Side-chain substitutions in a minibinder against the ribonuclease P protein

The target is the protein component of ribonuclease P, the enzyme that trims the 5′ leader from precursor tRNA, from a bacterium of the Bacteroidota/Chlorobiota group. Its site combines a helix bearing aromatic side chains, a neighboring stretch of sheet and a lysine-rich loop. The binder is a helical minibinder of 63 residues.

Target sequence: MQEKTRYRLTKQMILRGRTNFQRLFDEGHGFRSRNLVLRYRVADANAPSKAIVAFLVPKKHGRAVDRNRVRRLMREAWRLEYPNIAARLPDKGLLHIGMIWSGKPENIETPALQEVQSDLHNGIDRLLSRASSSEPD

Starting binder sequence: MTEEEKREELKALISFMKSQGNVEDWNEEERRVYDRLKDAKESGDIKAMIEVGAEYVILLFVD

The predicted pose of the binder on its target:
Amino acid sequence: MQEKTRYRLTKQMILRGRTNFQRLFDEGHGFRSRNLVLRYRVADANAPSKAIVAFLVPKKHGRAVDRNRVRRLMREAWRLEYPNIAARLPDKGLLHIGMIWSGKPENIETPALQEVQSDLHNGIDRLLSRASSSEPD
Amino acid sequence: MTEEEKREELKALISFMKSQGNVEDWNEEERRVYDRLKDAKESGDIKAMIEVGAEYVILLFVD
Repeated sequence: MQEKTRYRLTKQMILRGRTNFQRLFDEGHGFRSRNLVLRYRVADANAPSKAIVAFLVPKKHGRAVDRNRVRRLMREAWRLEYPNIAARLPDKGLLHIGMIWSGKPENIETPALQEVQSDLHNGIDRLLSRASSSEPD
Repeated sequence: MTEEEKREELKALISFMKSQGNVEDWNEEERRVYDRLKDAKESGDIKAMIEVGAEYVILLFVD
């Protein structure tokens, strides 16, 4: 019996590749929050609706254990938020999203998962509202 | 968006991403890409900023 994991993060959901990051810089738009900078673009407006993501954490910032914790927070926030994202996506459109960590690199308390998920939720809402305003509901 | 607005948006993004690292801990390849990113931003060459920006992300941000 196969269990569908609607919010599990699979390899197909991960944004990768030099060309894709070049286009994210070239064609993308950003939104800054306390813990995240989001950058997004519509990679293929005619493709089936989907959002794929890169988790971008500076490799040389802070201790390795702290960077790993931040990566886990970002991945978990995405997994928890993805059902809301998927429910809000337009009928068509492949979105590419970069989640760039913008929190402090210090030993001070790592933000709670809820804070990171809230930053993601609000940022995605703004991005999807922009896309919706150019097309009917 | 005008070309000038795009140039300034790219410069701002690059400045943010450059602030995330400590160059003293980087190997030769990492330092070279960082210097090229700095040069691309200072030049205002949009194509260079896109190309080197993506390289910088892949080398210094992507797991």

All structures and effects described here come from computation, and none from experiment.

In the starting design, the binder's first helix lies across target Phe25 and the sheet, while its third helix covers target Phe21 and reaches the loop around Lys59. Salt bridges join binder Lys6 to target Asp26, binder Glu9 to target Arg39, and binder Glu30 to target Lys60. Each trial makes one or more substitutions in the template, meaning the best design so far, and is judged against it.

The first trial is M17L, in the first helix, and on this prediction it would make binding much stronger. Binder Met17 rests against target Phe25. Leucine keeps that contact and also reaches target Ile100 in the sheet. Its branched, less flexible side chain probably fits the hydrophobic space between the two more snugly. Leu17 becomes part of the template.

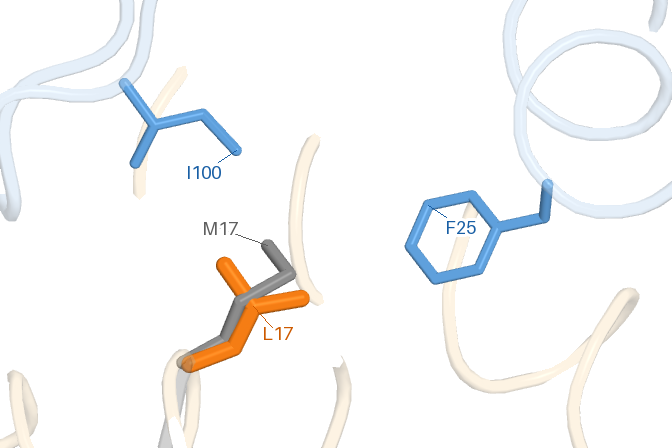
M17L beside target Phe25 and Ile100, with the old side chain in gray, the new one in orange and target residues in blue. Each close-up shows one of several predicted models, with close polar atoms joined by dashes; the text goes by what most predictions agree on, which may be fewer bonds.

With E9W, also in the first helix, predicted affinity for the target decreases sharply. Binder Glu9 pairs with target Arg39, and tryptophan has no charge to offer in its place. The variant cannot be placed reliably on the target, so its contacts are unknown, but the missing charge and added bulk are both plausible causes. The template keeps Glu9.

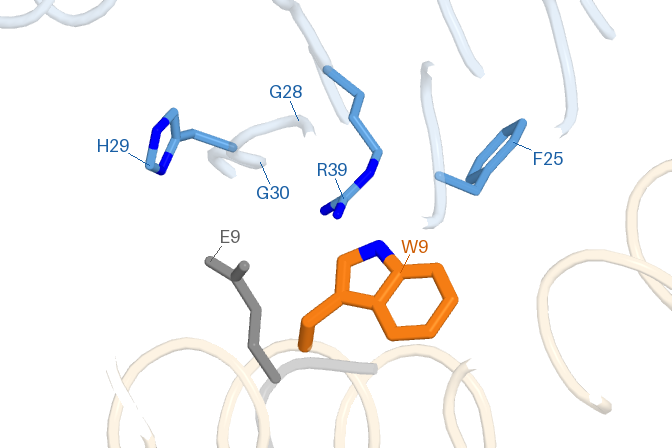
E9W with target Phe25, Gly28, His29, Gly30 and Arg39.

Here's the takeaway for L17F, E30K and D63S together: modelled binding deteriorates severely. In the template, Leu17 sits against target Phe25 and Ile100, Glu30 pairs with target Lys60, and the terminal Asp63 touches target Arg71. No dependable arrangement emerges for the variant. Phenylalanine might crowd its neighbors, lysine might repel target Lys60, and serine removes an acid near an arginine, but the trial cannot separate these effects. None is kept.

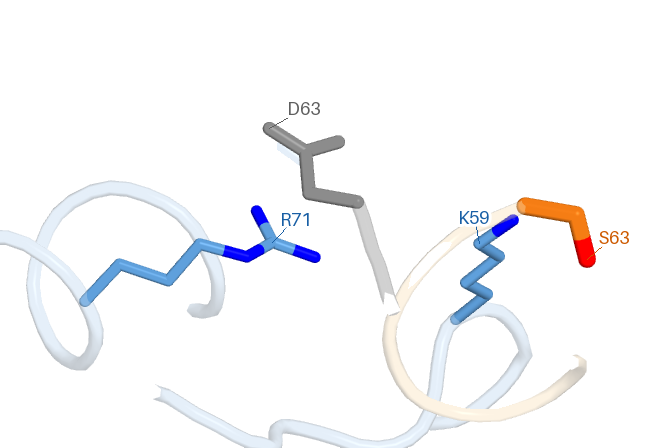
D63S near target Lys59 and Arg71, with the variant laid onto the template's pose.

Combining L13D, Q20N and F61G would, on this prediction, make binding much weaker. Binder Leu13 lies against target Phe25 and Arg39, whereas aspartate forms salt bridges with target Arg32 and Arg39. Shortening binder Gln20 to asparagine gives up contact with target Pro58 and moves a hydrogen bond from the backbone of target Trp101 to that of Ser102. Glycine at binder position 61 removes the ring that covered target Leu56, Val57, Pro58 and Ile100, and the adjacent binder backbone loses its hydrogen bonds to target Lys59. The new charge pairs apparently cannot repay so much lost packing, and the template stands.

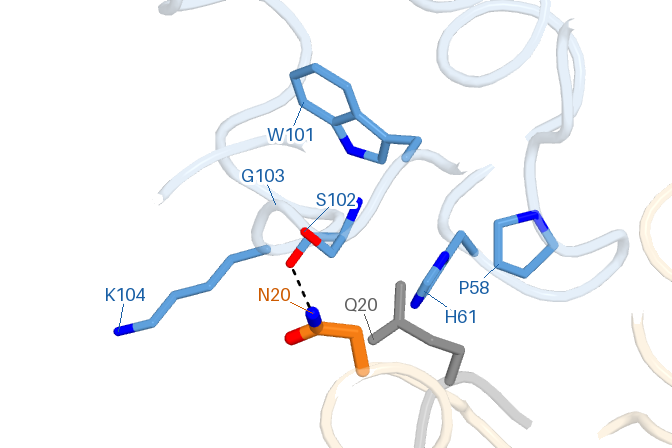
Q20N among target Pro58, His61, Trp101 and Ser102.

For the variant carrying F16L, Q20R and V62A, computed affinity drops steeply. Binder Phe16 spans target Arg32, Val37, Ile100 and Ser102, while leucine reaches only Val37 and Ile100. Arginine at binder position 20 loses the hydrogen bonds to target His61 and Trp101, although Ala62 preserves the contacts of Val62. The whole binder shifts: its Glu8 gains salt bridges with target Arg126 and Arg130, and its Lys6 leaves target Asp26. A poorer fit along the first helix is a reasonable guess, but no single substitution can be blamed. All are set aside.

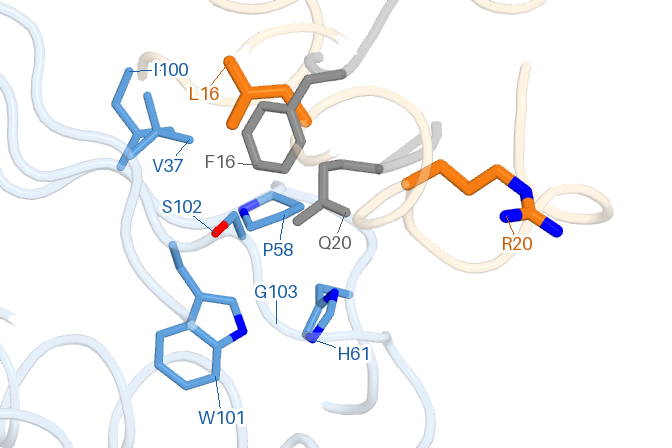
F16L and Q20R with target Val37, Pro58, His61, Ile100 and Trp101.

The takeaway for D25T is that predicted binding holds steady. Binder Asp25, in the loop after the first helix, hydrogen-bonds through its backbone to target Lys60. Threonine only grazes that lysine, and the backbone bond from binder Gln20 to target His61 also disappears. These bonds seem to contribute little. With nothing gained, the template retains Asp25.

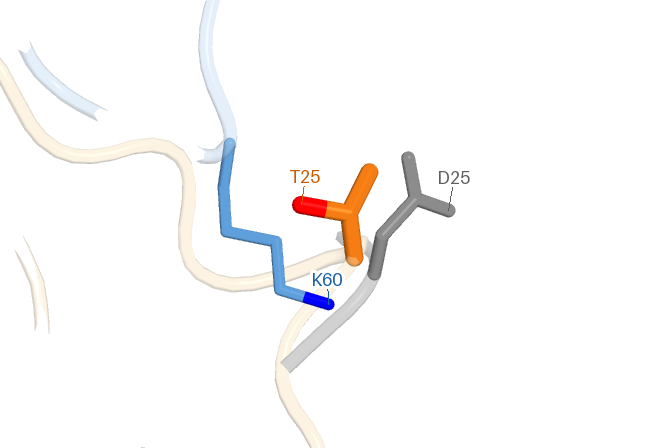
D25T next to target Lys60.

E30L, in the second helix, is predicted to make binding far weaker. Leucine cannot form the salt bridge between binder Glu30 and target Lys60, and the variant finds no trustworthy placement. The earlier variant containing E30K fares similarly, but here the position is tested alone, which suggests that an acid facing this basic loop matters. Glu30 stays.

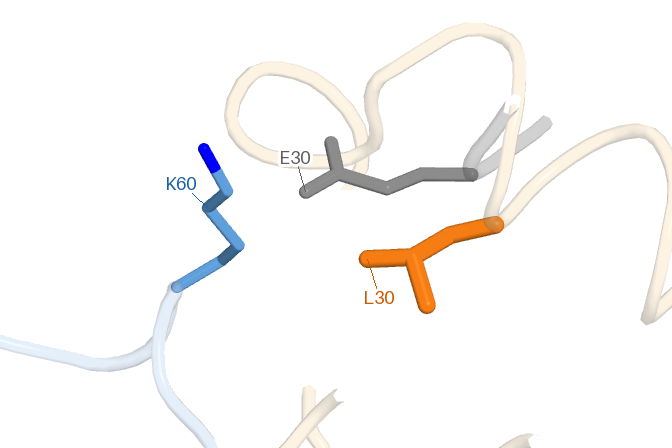
E30L and target Lys60, with the variant superimposed on the template's pose.

The L60V variant's expected affinity for the target is maintained. Binder Leu60, near the end of the third helix, meets target Lys59 through a hydrogen bond between backbones, which valine makes as well. A few contacts fade elsewhere, including binder Phe16 with target Arg32 and binder Asp63 with target Arg71, at no evident cost. A position that binds through its main chain can often accept another side chain. The template keeps Leu60.

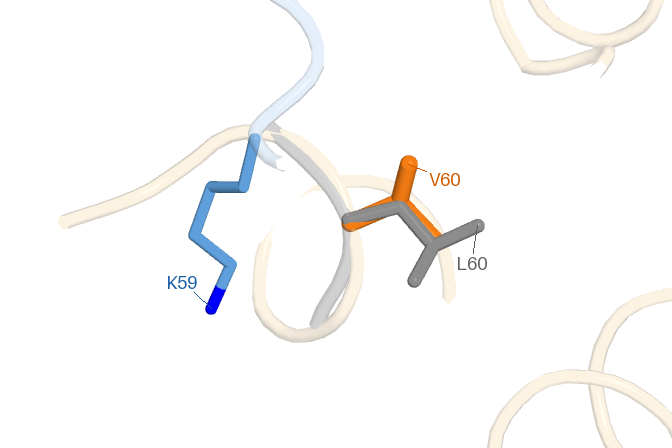
L60V next to target Lys59.

Here's the takeaway for L13I: computed binding deteriorates greatly. Isoleucine touches target Phe25 and Arg39 just as binder Leu13 does. The only loss is the backbone bond from binder Asp25 to target Lys60, which D25T gives up harmlessly, so the contacts do not explain the result. Branching close to the backbone may suit this helical position poorly. Leu13 is retained.

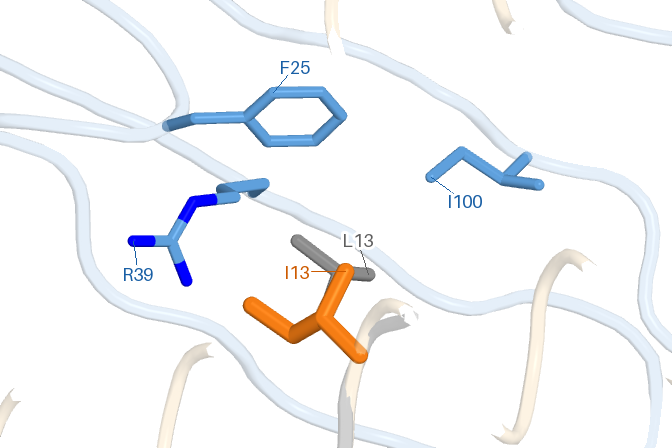
L13I with target Phe25, Arg39 and Ile100.

On this prediction, A54T would make binding weaker. Binder Ala54, in the third helix, sits against target Phe21 and Gln22. Threonine additionally reaches target Arg18, but binder Ile50 loses target Phe25 and binder Val57 loses target Phe21. The larger side chain may act as a wedge between closely packed helices, gaining a contact at its neighbors' expense. Ala54 stays.

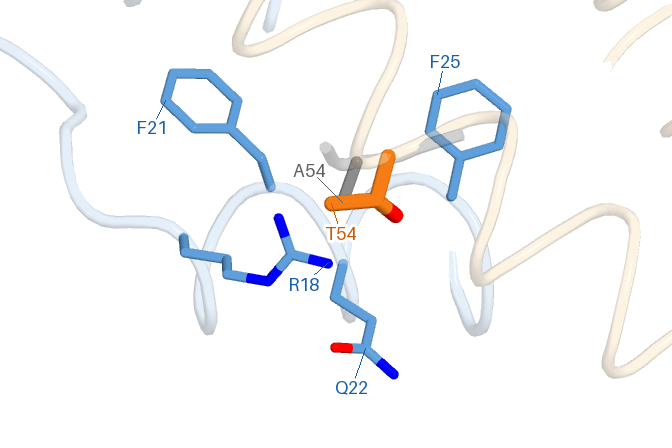
A54T facing target Arg18, Phe21, Gln22 and Phe25.

With E9D, G21Q and W26M together, predicted affinity increases. Binder Asp9 preserves the salt bridge to target Arg39. In the binder's loop, Gly21 has no lasting contact, whereas glutamine lies against target Pro58 and Lys60 and hydrogen-bonds to the backbone of target Lys59 and Lys60. Binder Met26 hardly reaches target Lys60, where Trp26 rested, but binder Asn22 gains a backbone bond to that lysine, and binder Asp25 and Leu60 settle against it. Closer engagement of the target loop is a likely explanation, though no substitution is tested alone. All three enter the template.

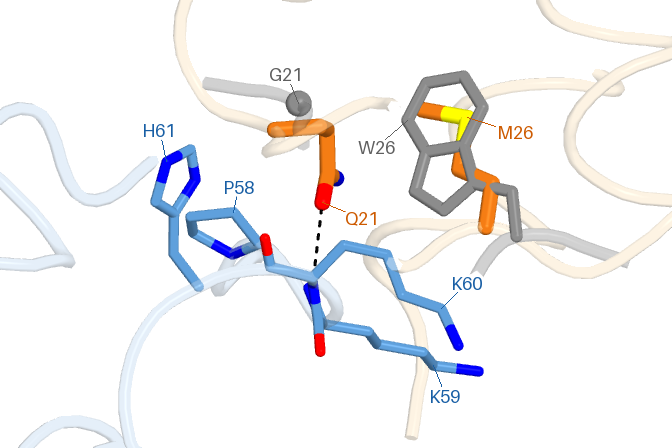
G21Q and W26M beside target Pro58, Lys59, Lys60 and His61.

For G53S, the takeaway is that modelled binding holds steady. Binder Gly53, in the third helix, only brushes target Phe25. Serine makes fuller contact with the ring, and binder Ala54 joins it, but binder Leu17 and Ile50 lose theirs. The packing appears to be merely redistributed, and the template keeps Gly53.

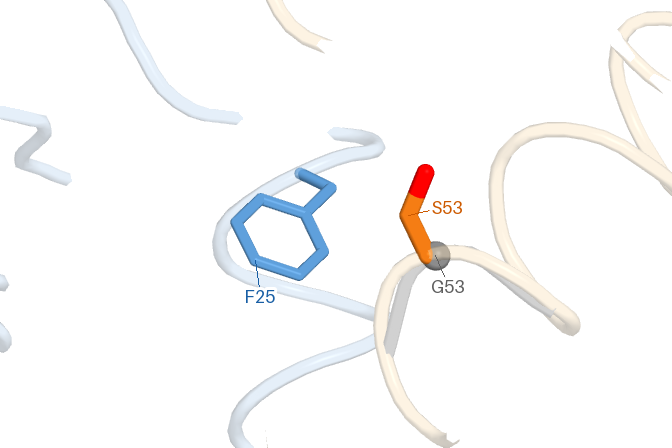
G53S next to target Phe25.

Q21H would, by this prediction, make binding no different. Histidine at binder position 21 keeps the contact with target Pro58 and the hydrogen bond to the backbone of target Lys59. It lets go of target Lys60, as do binder Asn22 and Leu60. Those particular contacts therefore look dispensable, a reason for caution in crediting every new contact in an improved design. Gln21 remains.

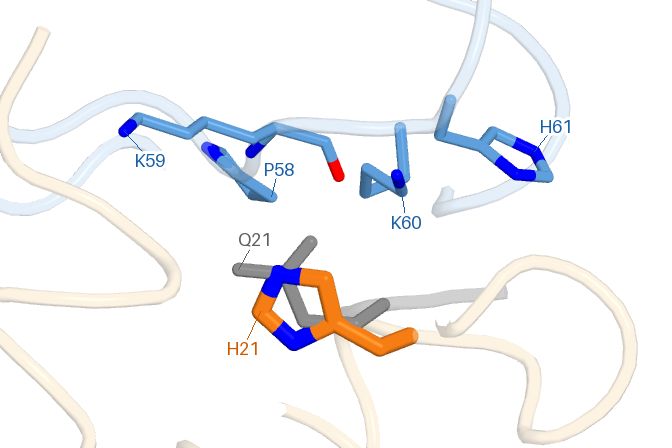
Q21H with target Pro58, Lys59, Lys60 and His61.

The G53M variant's computed affinity is essentially unchanged. Like serine, methionine meets target Phe25 and brings binder Ala54 into contact with it, while binder Leu10, Leu17 and Ile50 all lose touch with the ring. Target Phe25 seems so well surrounded that a newcomer can only displace its existing partners. Gly53 again stays.

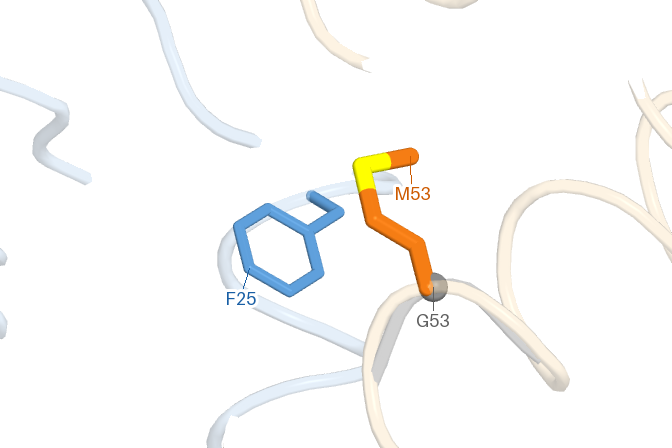
G53M next to target Phe25.

Here's the takeaway for D9E, N22D and D25K together: predicted binding stays level. Binder Glu9 pairs with target Arg39 as aspartate does, binder Asp22 keeps the backbone bond to target Lys60, and binder Lys25 still lies against that lysine. Either acid appears to serve at position 9. The loop tolerates these charge changes, although they might offset each other. The template is unchanged.

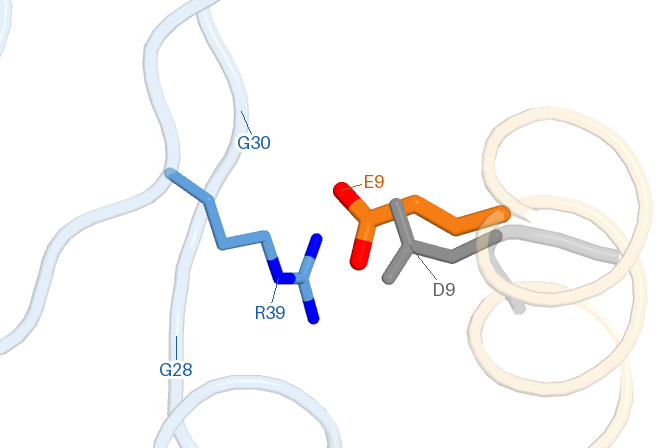
D9E with target Gly28, Gly30 and Arg39.

On this prediction, V62Q would leave binding about the same. Binder Val62, near the chain's end, touches target Phe21 and bonds through its backbone to target Lys59. Glutamine does both and adds a hydrogen bond to the backbone of target Leu15. That bond may do little more than replace one with water, and Val62 is kept.

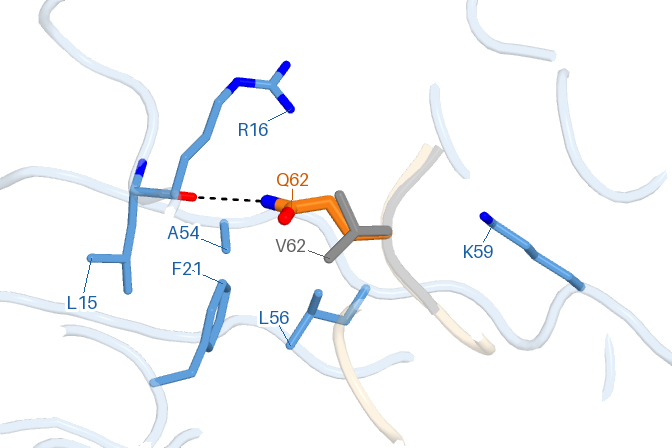
V62Q among target Leu15, Arg16, Phe21, Leu56 and Lys59.

The best design overall carries E9D, M17L, G21Q and W26M. It is predicted to bind far better than the starting design, and its interface is modelled with confidence.

Final binder sequence: MTEEEKREDLKALISFLKSQQNVEDMNEEERRVYDRLKDAKESGDIKAMIEVGAEYVILLFVD

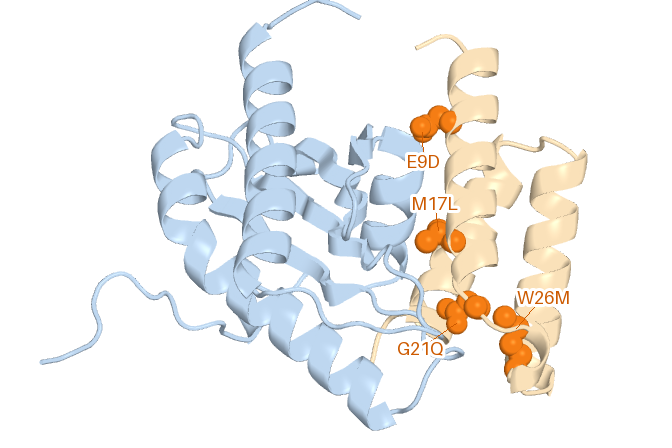
The whole final complex, with the target in pale blue, the binder in pale orange and the side chains that differ from the start as orange spheres.

Against this target, the predictions favor a closely fitted hydrophobic center over target Phe21, Phe25 and Ile100. On the binder, that means leucine at positions 13 and 17 and a small alanine at 54, supported by Leu10, Ile50, Val57 and Ile58. Binder Phe16, Gln20 and Phe61 also look worth preserving, though they are changed only alongside other residues.

Around that center, the predictions favor an acid at binder position 9 for target Arg39 and glutamate at 30 for target Lys60. Glutamine or histidine at binder position 21 can hydrogen-bond to the target loop's backbone, while positions 25, 53, 60 and 62 tolerate the replacements tried without gaining from them. The changes to avoid are removing either of those acids, placing β-branched residues at 13 or 54, and trading broad hydrophobic packing for extra salt bridges.